# Mutating an antibody against a Pseudomonas acyl carrier protein

A serine marks this site on the target, a Pseudomonas acyl carrier protein: it lies in the motif where such proteins typically carry their phosphopantetheine arm. The binder is an antibody Fv.

Target: MLTQTCPTFSAGELSRWLATRIADYVNLPLDAIEPDVPLSEYGLDSVYALTLVGEVGTHLGMAVDPTVIWDFPTLRTLAQALASNAGSC

Starting design: VH: QVQLVQSGAEVQKPGASVKVSCKASGYSVDDSFYNWVRQATGQGLEWMGWMLFEYDLAGYAQKFQGRVTLTRNTSISTAYMELTSLRSEDTAVYYCATILIPPGRKPIEFHYWGQGTLVTVSS VL: DIQLTQSPSSLSASVGDSVTITCRASQGIGDYRAWYQQRPGKVPEVLIYATDNLQSGVPSRFSGSGSGTDFTLTISSLQPEDVATYYCQKLEFITLTFGQGTRLEIK

Backbone model:
């Protein structure tokens, strides 16, 4: 049974949270982070990308595959992928 | 002042395992990006894996996938590298190296290196 | 995993010479590149990080450049203390890779 009691964040909620973290890592205003722009175009280098994955794991309370940010390299696709993983609890 | 102090030299037989420790002092390791690198005598540097200390998140070189495990103990500021199913070609000096992850868009670097741990695998 | 190939594998030059070591990645994705110096009997030390940023305390005769699959370390006005093996390194995806090394000697 799929349940409404899995983690409370949606793809939209996660997208907003990710945008704040990415903006901080790359020193841009939050509104400069667009949903469909590859994150590498903001200057998010591989160390900060891995650090973001670490933060995501803590935020979701679960292990996160470090490859996720390269498999889903935009804010929209990353948020959707992470929400799907959390929702499958 | 930052120091990485590794555990002492080890002699092991083929098929055994080794666990090398790397203890940090002189700074907080919470934002440290650890890397493990080995060097056989007269050979080049070979990367084995990385670990983000704060998050207990690790990635491994394909060559070592399944044989290497990186762990840590935050209460004693220590990172560990365990290599299993040892072979004679695993004889090398094993280094831990870290960087601090600065705020903003600063690039990574191996800023601090441990002194190295010689692991000898012989029958 | 990417492969890094350094050229040349060894190099002999005179004090005052300018030398260039080239590193070529098998793939052009990713942008973090570094150069390390390992003097005989010592641990490696970083010279250049993020392609062209000079590490604090490293003499300005060292410089880095490059883009895509190719990047270089240049040592201008070679000094006797530059005798070492030099390694390039690239972080791409979740993988770090070192080049095979370039041994530099003074003749």
């Amino acid at each position: 049974m799929l349940t409404q009691t899995c983690p409370t964040f949606s793809a939209g909620e996660l997208s907003r949270w990710l945008a704040t973290r990415i903006a901080d890592y790359v020193n841009l205003p939050l509104d400069a982070i667009e949903p469909d722009v590859p994150l590498s175009e903001y200057g998010l280098d591989s160390v900060y990308a891995l650090t973001l994955v670490g933060e995501v794991g803590t935020h979701l309370g679960m292990a996160v595959d470090p490859t996720v940010i390269w498999d889903f390299p935009t804010l929209r696709t990353l948020a959707q992928a992470l929400a799907s993983n959390a929702g499958s609890c | 002042q930052v120091q990485l102090v590794q555990s002492g030299a080890e002699v092991q037989k083929p098929g055994a395992s080794v666990k090398v420790s790397c203890k940090a002092s002189g700074y907080s390791v919470d934002d440290s990006f650890y890397n493990w690198v080995r060097q056989a005598t007269g050979q080049g540097l070979e990367w084995m894996g990385w670990m983000l200390f704060e998050y207990d998140l690790a990635g491994y070189a394909q060559k070592f996938q399944g044989r290497v495990t990186l762990t840590r103990n935050t209460s004693i500021s220590t990172a560990y590298m365990e290599l299993t199913s040892l072979r004679s070609e695993d004889t090398a000096v094993y280094y831990c190296a870290t960087i601090l992850i600065p705020p903003g868009r600063k690039p990574i670097e191996f800023h601090y290196w441990g002194q190295g741990t010689l692991v000898t695998v012989s029958s | 995993d990417i492969q890094l190939t350094q050229s040349p594998s060894s190099l002999s030059a005179s004090v005052g010479d300018s030398v260039t070591i080239t590193c070529r990645a098998s793939q052009g994705i990713g942008d973090y590149r570094a150069w390390y110096q390992q003097r005989p009997g010592k641990v490696p030390e970083v010279l250049i990080y993020a392609t062209d940023n000079l590490q604090s305390g490293v003499p300005s005769r060292f410089s880095g450049s490059g883009s895509g699959t190719d990047f270089t370390l240049t040592i201008s006005s070679l000094q006797p203390e530059d005798v070492a093996t030099y390694y390039c390194q690239k972080l791409e995806f979740i993988t770090l890779t070192f080049g095979q090394g370039t041994r530099l000697e003074i003749k």

Every structure and change in binding here is computed, not measured. H: and L: mark the binder's heavy and light chains, and unprefixed residues are the target's. Numbering runs sequentially along each chain, not by an antibody scheme. Each mutant is made from and compared with the baseline, the best design so far.

## L:G30→M

Q: Would L:G30→M tighten or loosen the predicted grip on the target?

A: Loosen it, greatly. This CDR-L1 glycine has no stable contact, and with methionine the complex cannot be placed reliably. The larger side chain may not fit this particular design. The starting design stays the baseline.

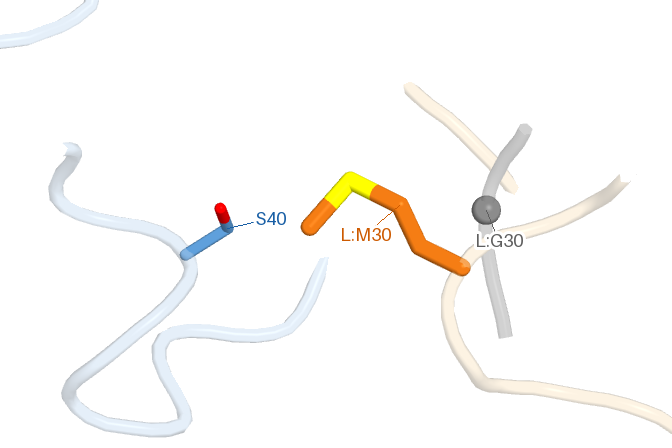
L:G30→M near S40, overlaid on the earlier pose, with the old side chain gray, the new one orange and target residues blue. These views use one predicted model apiece and draw its polar contacts as dashes; the text goes by what most predictions agree on, which may be fewer bonds.

## L:F93→L

Q: Does L:F93→L damage predicted binding?

A: It does; binding is expected to suffer. In CDR-L3, phenylalanine rests against T67 and W70, while leucine reaches only W70. That difference alone need not explain the decline. The mutation is dropped.

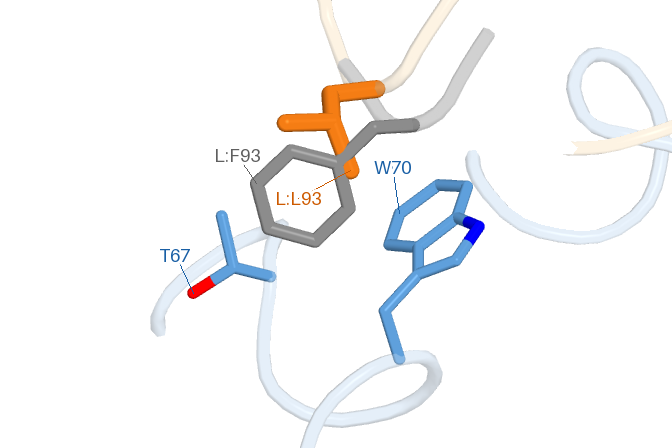
L:F93→L with T67 and W70.

## L:L91→Q

Q: How does predicted affinity change with L:L91→Q?

A: It falls. This CDR-L3 leucine lies against S46 and V47, and glutamine leaves the pose uncertain. A polar amide is probably a poorer neighbor for the valine, so leucine stays.

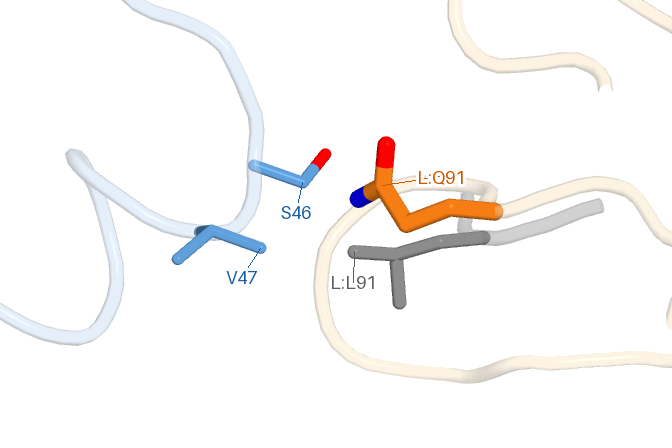
L:L91→Q overlaid on the earlier pose, beside S46 and V47.

## H:L52→R

Q: Where does the H:L52→R mutant land relative to the baseline?

A: Far below it in predicted binding. The CDR-H2 leucine meets the target's L50, and arginine yields no dependable pose. This hydrophobic contact seems to need leucine's shape and greasy surface, so the mutation is dropped.

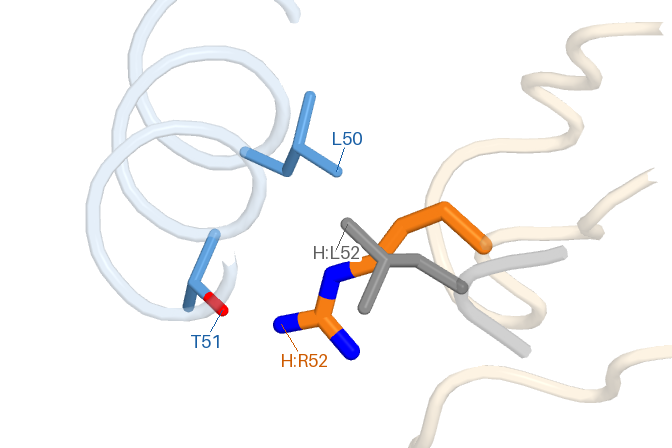
H:L52→R overlaid on the earlier pose, beside L50 and T51.

## H:W50→V

Q: What does H:W50→V do to modelled binding?

A: It erodes it badly. This CDR-H2 tryptophan also presses on L50, and valine leaves the complex without a clear arrangement. Valine is hydrophobic too, but presumably cannot replace the broad indole ring. Tryptophan stays.

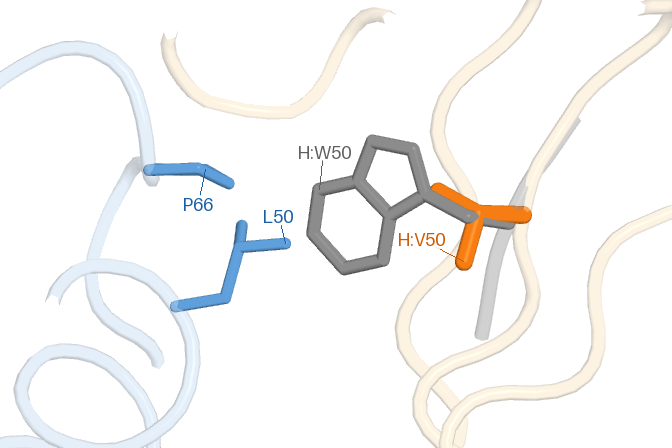
H:W50→V with L50 and P66.

## H:W50→L

Q: Does H:W50→L reduce predicted affinity?

A: Yes, sharply. Leucine is longer than valine, yet the tryptophan's contact with L50 again gives way to an unreliable pose. One extra carbon apparently cannot stand in for the ring, and the baseline holds.

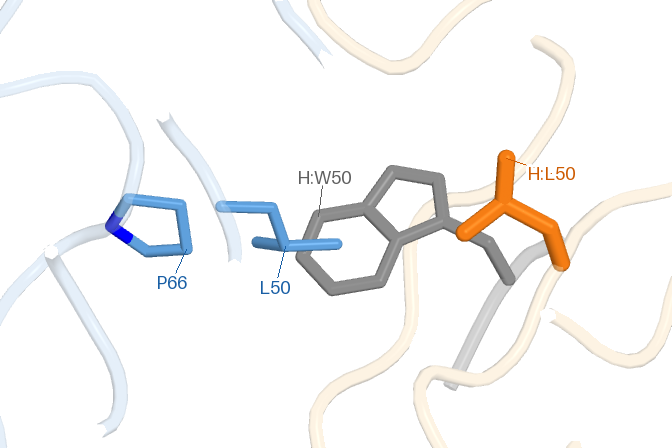
H:W50→L with L50 and P66.

## H:Y55→R

Q: Would H:Y55→R tighten or loosen the modelled grip?

A: Loosen it, by a lot. The CDR-H2 tyrosine lies over G54 and E55. Arginine could in principle pair with that glutamate, but no trustworthy pose emerges. Tyrosine probably fits the flat surface at the glycine better, and it stays.

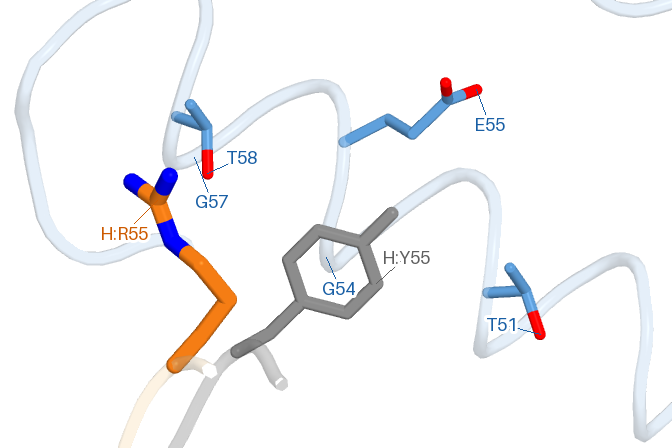
H:Y55→R overlaid on the earlier pose, near G54, E55 and T58.

## H:R105→L

Q: Is H:R105→L expected to damage binding?

A: It is, severely. This CDR-H3 arginine only grazes Y48, yet leucine leaves the pose unresolved. So light a contact does not explain the loss, though the charge may matter. Arginine stays.

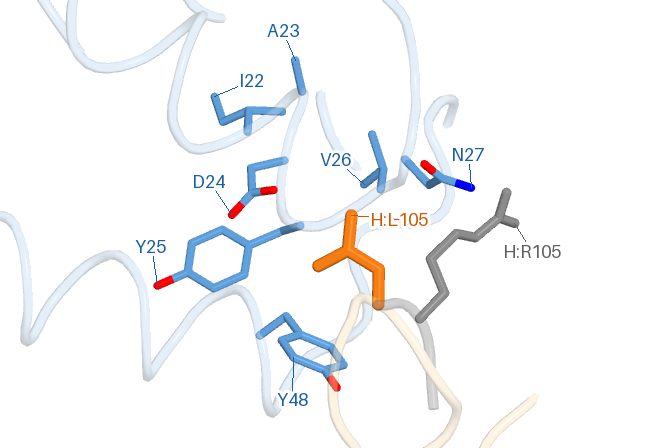
H:R105→L overlaid on the earlier pose, near D24, Y25 and Y48.

## L:F93→K

Q: What happens to predicted affinity with L:F93→K?

A: It rises. Like leucine, lysine keeps the W70 contact and gives up T67, so the contacts do not explain their opposite outcomes. Its long, flexible chain may lie along the indole while leaving the charged tip free. This mutant becomes the baseline.

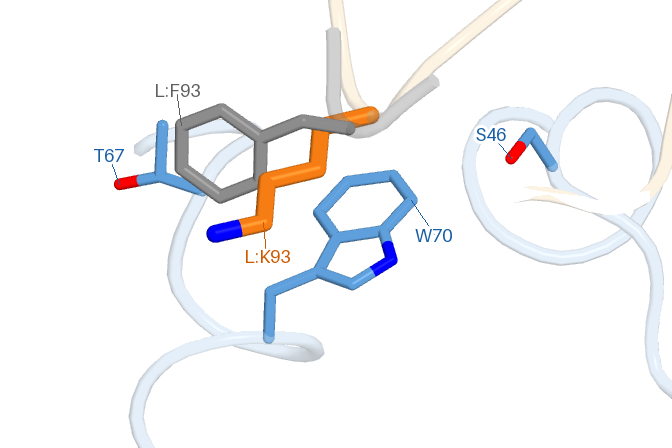
L:F93→K with S46, T67 and W70.

## H:Y55→F

Q: Where does the H:Y55→F mutant land against the baseline?

A: Far below it in modelled binding. Phenylalanine still covers G54 and E55, but H:L57 loses its contact with P66, and H:K106 loses a backbone hydrogen bond to Y48. Only a hydroxyl is removed, which suggests that it helps set the heavy chain's position. Tyrosine stays.

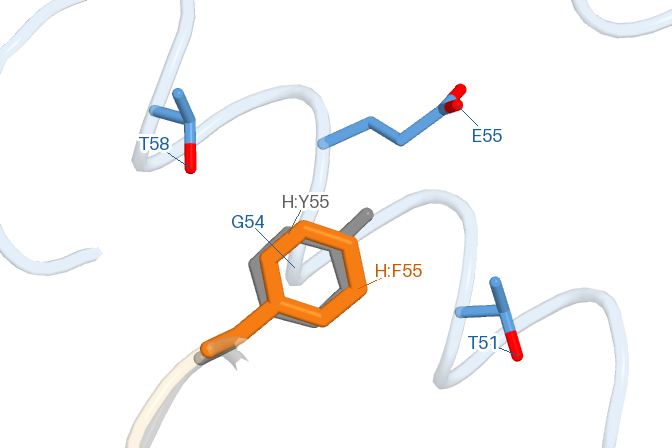
H:Y55→F with T51, G54, E55 and T58.

## L:Q55→H

Q: How does L:Q55→H change predicted binding?

A: It leaves it about as is. Neither side chain makes lasting contact with the target from this CDR-L2 position, which probably explains the indifference. The mutation is not kept.

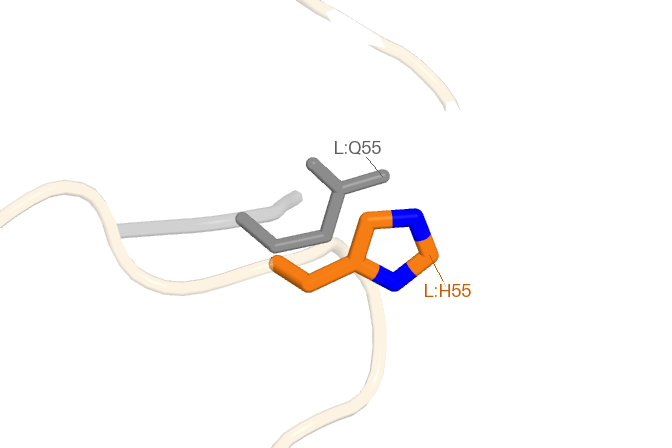
L:Q55→H, with no target residue close enough to draw.

## H:L52→P

Q: Does H:L52→P reduce predicted affinity?

A: Yes, steeply. The leucine's contact with L50 gives way to an uncertain pose, as it does with arginine. Proline is nonpolar, but it is short and may distort the loop's backbone. Leucine stays.

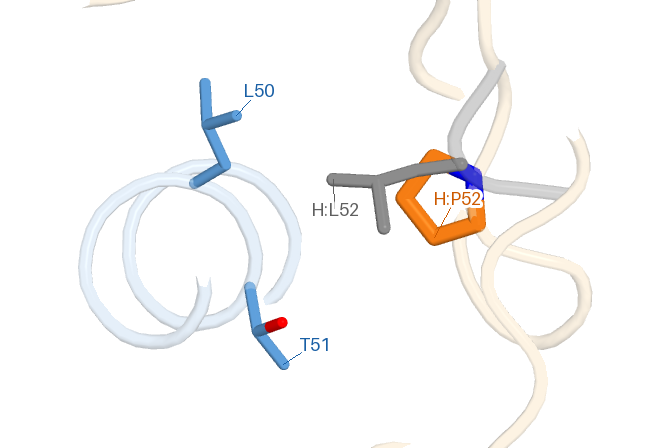
H:L52→P with L50 and T51.

## H:I108→L

Q: Would H:I108→L tighten or loosen the predicted grip?

A: Neither, likely. This CDR-H3 isoleucine touches V47 in the starting design but has no consistent contact in the current baseline. Leucine merely brushes V47 and Y48, apparently too lightly to matter, and is not adopted.

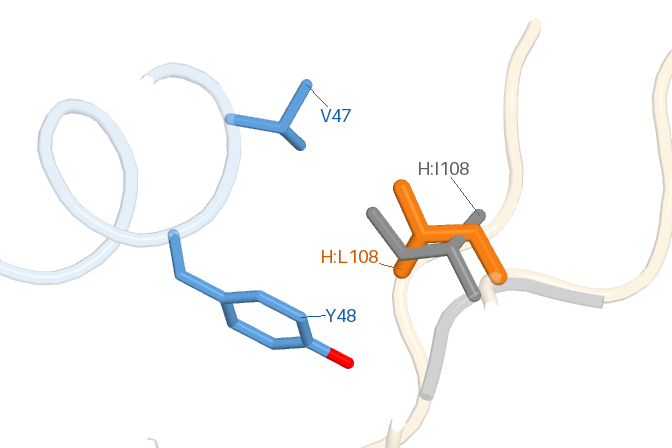
H:I108→L with V47 and Y48.

## H:W50→I

Q: Does H:W50→I damage modelled binding?

A: It does, heavily. In this baseline tryptophan contacts both L50 and P66, whereas isoleucine just skims L50. The backbone hydrogen bond from H:K106 to Y48 also disappears, as do the contacts of L:I94 with P66 and T67. The large ring seems to brace both chains, and it stays.

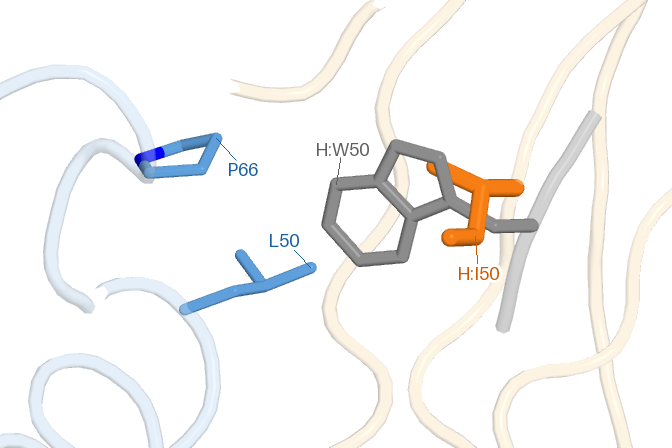
H:W50→I with L50 and P66.

## H:I108→V

Q: How does predicted affinity respond to H:I108→V?

A: It holds roughly steady. Valine settles against Y48 where isoleucine has no regular partner, but the added contact brings no clear gain. The position appears tolerant of similar aliphatic residues, and the baseline is unchanged.

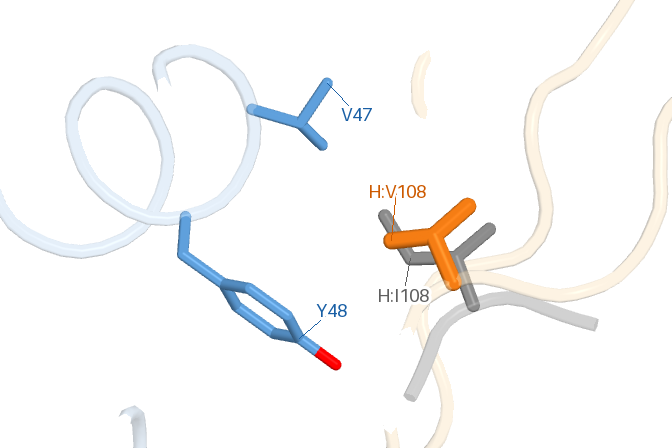
H:I108→V with V47 and Y48.

## L:G30→M with L:K93 present

Q: Where does L:G30→M land relative to the current baseline?

A: Above it in predicted binding. Glycine here only grazes S46, while methionine nestles among L39, S40, L44, D45, I69 and W70. It also hydrogen-bonds to S46, including backbone to backbone. L:I29 gains a backbone hydrogen bond to W70, though H:L57 loses P66.

The flexible, nonpolar side chain plausibly fills a largely hydrophobic pocket. The same mutation fares far worse in the starting design, which differs only at L:93, so lysine there may let the loop approach in a way phenylalanine does not. This mutation is kept.

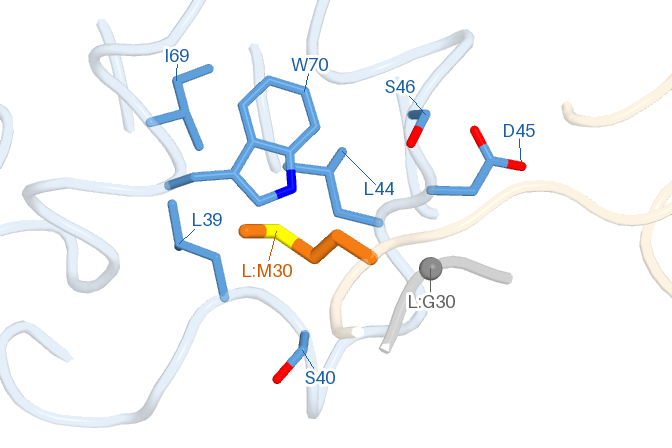
L:G30→M with L39, S40, L44, D45, S46, I69 and W70.

## What this target wants from a binder

The best design carries L:F93→K and L:G30→M. It is predicted to bind far better than the start, with moderate confidence in its interface.

Final design: VH: QVQLVQSGAEVQKPGASVKVSCKASGYSVDDSFYNWVRQATGQGLEWMGWMLFEYDLAGYAQKFQGRVTLTRNTSISTAYMELTSLRSEDTAVYYCATILIPPGRKPIEFHYWGQGTLVTVSS VL: DIQLTQSPSSLSASVGDSVTITCRASQGIMDYRAWYQQRPGKVPEVLIYATDNLQSGVPSRFSGSGSGTDFTLTISSLQPEDVATYYCQKLEKITLTFGQGTRLEIK

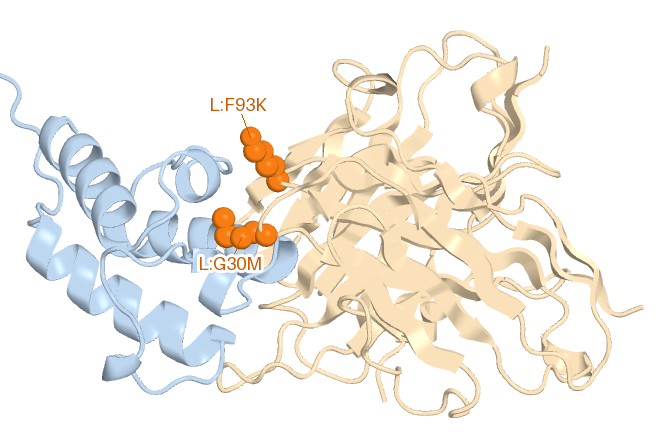
The final complex, with the target pale blue, the binder pale orange and the changed side chains as orange spheres.

Around S46 and W70, the predictions favor methionine at L:30 together with lysine at L:93, and leucine over glutamine at L:91. All three make backbone hydrogen bonds with S46 in the final model.

Along the helix bearing L50, G54 and E55, they favor the full tryptophan ring at H:50, leucine at H:52 and tyrosine with its hydroxyl at H:55. They also favor arginine at H:105, which in the final model forms a salt bridge with E55 despite lying near the like-charged R21. H:108 and L:55 tolerate the substitutions tried, without benefit.

The predictions argue against smaller aliphatic residues at H:50, arginine or proline at H:52, arginine or phenylalanine at H:55, and leucine at H:105 or L:93. They also disfavor methionine at L:30 while phenylalanine remains at L:93.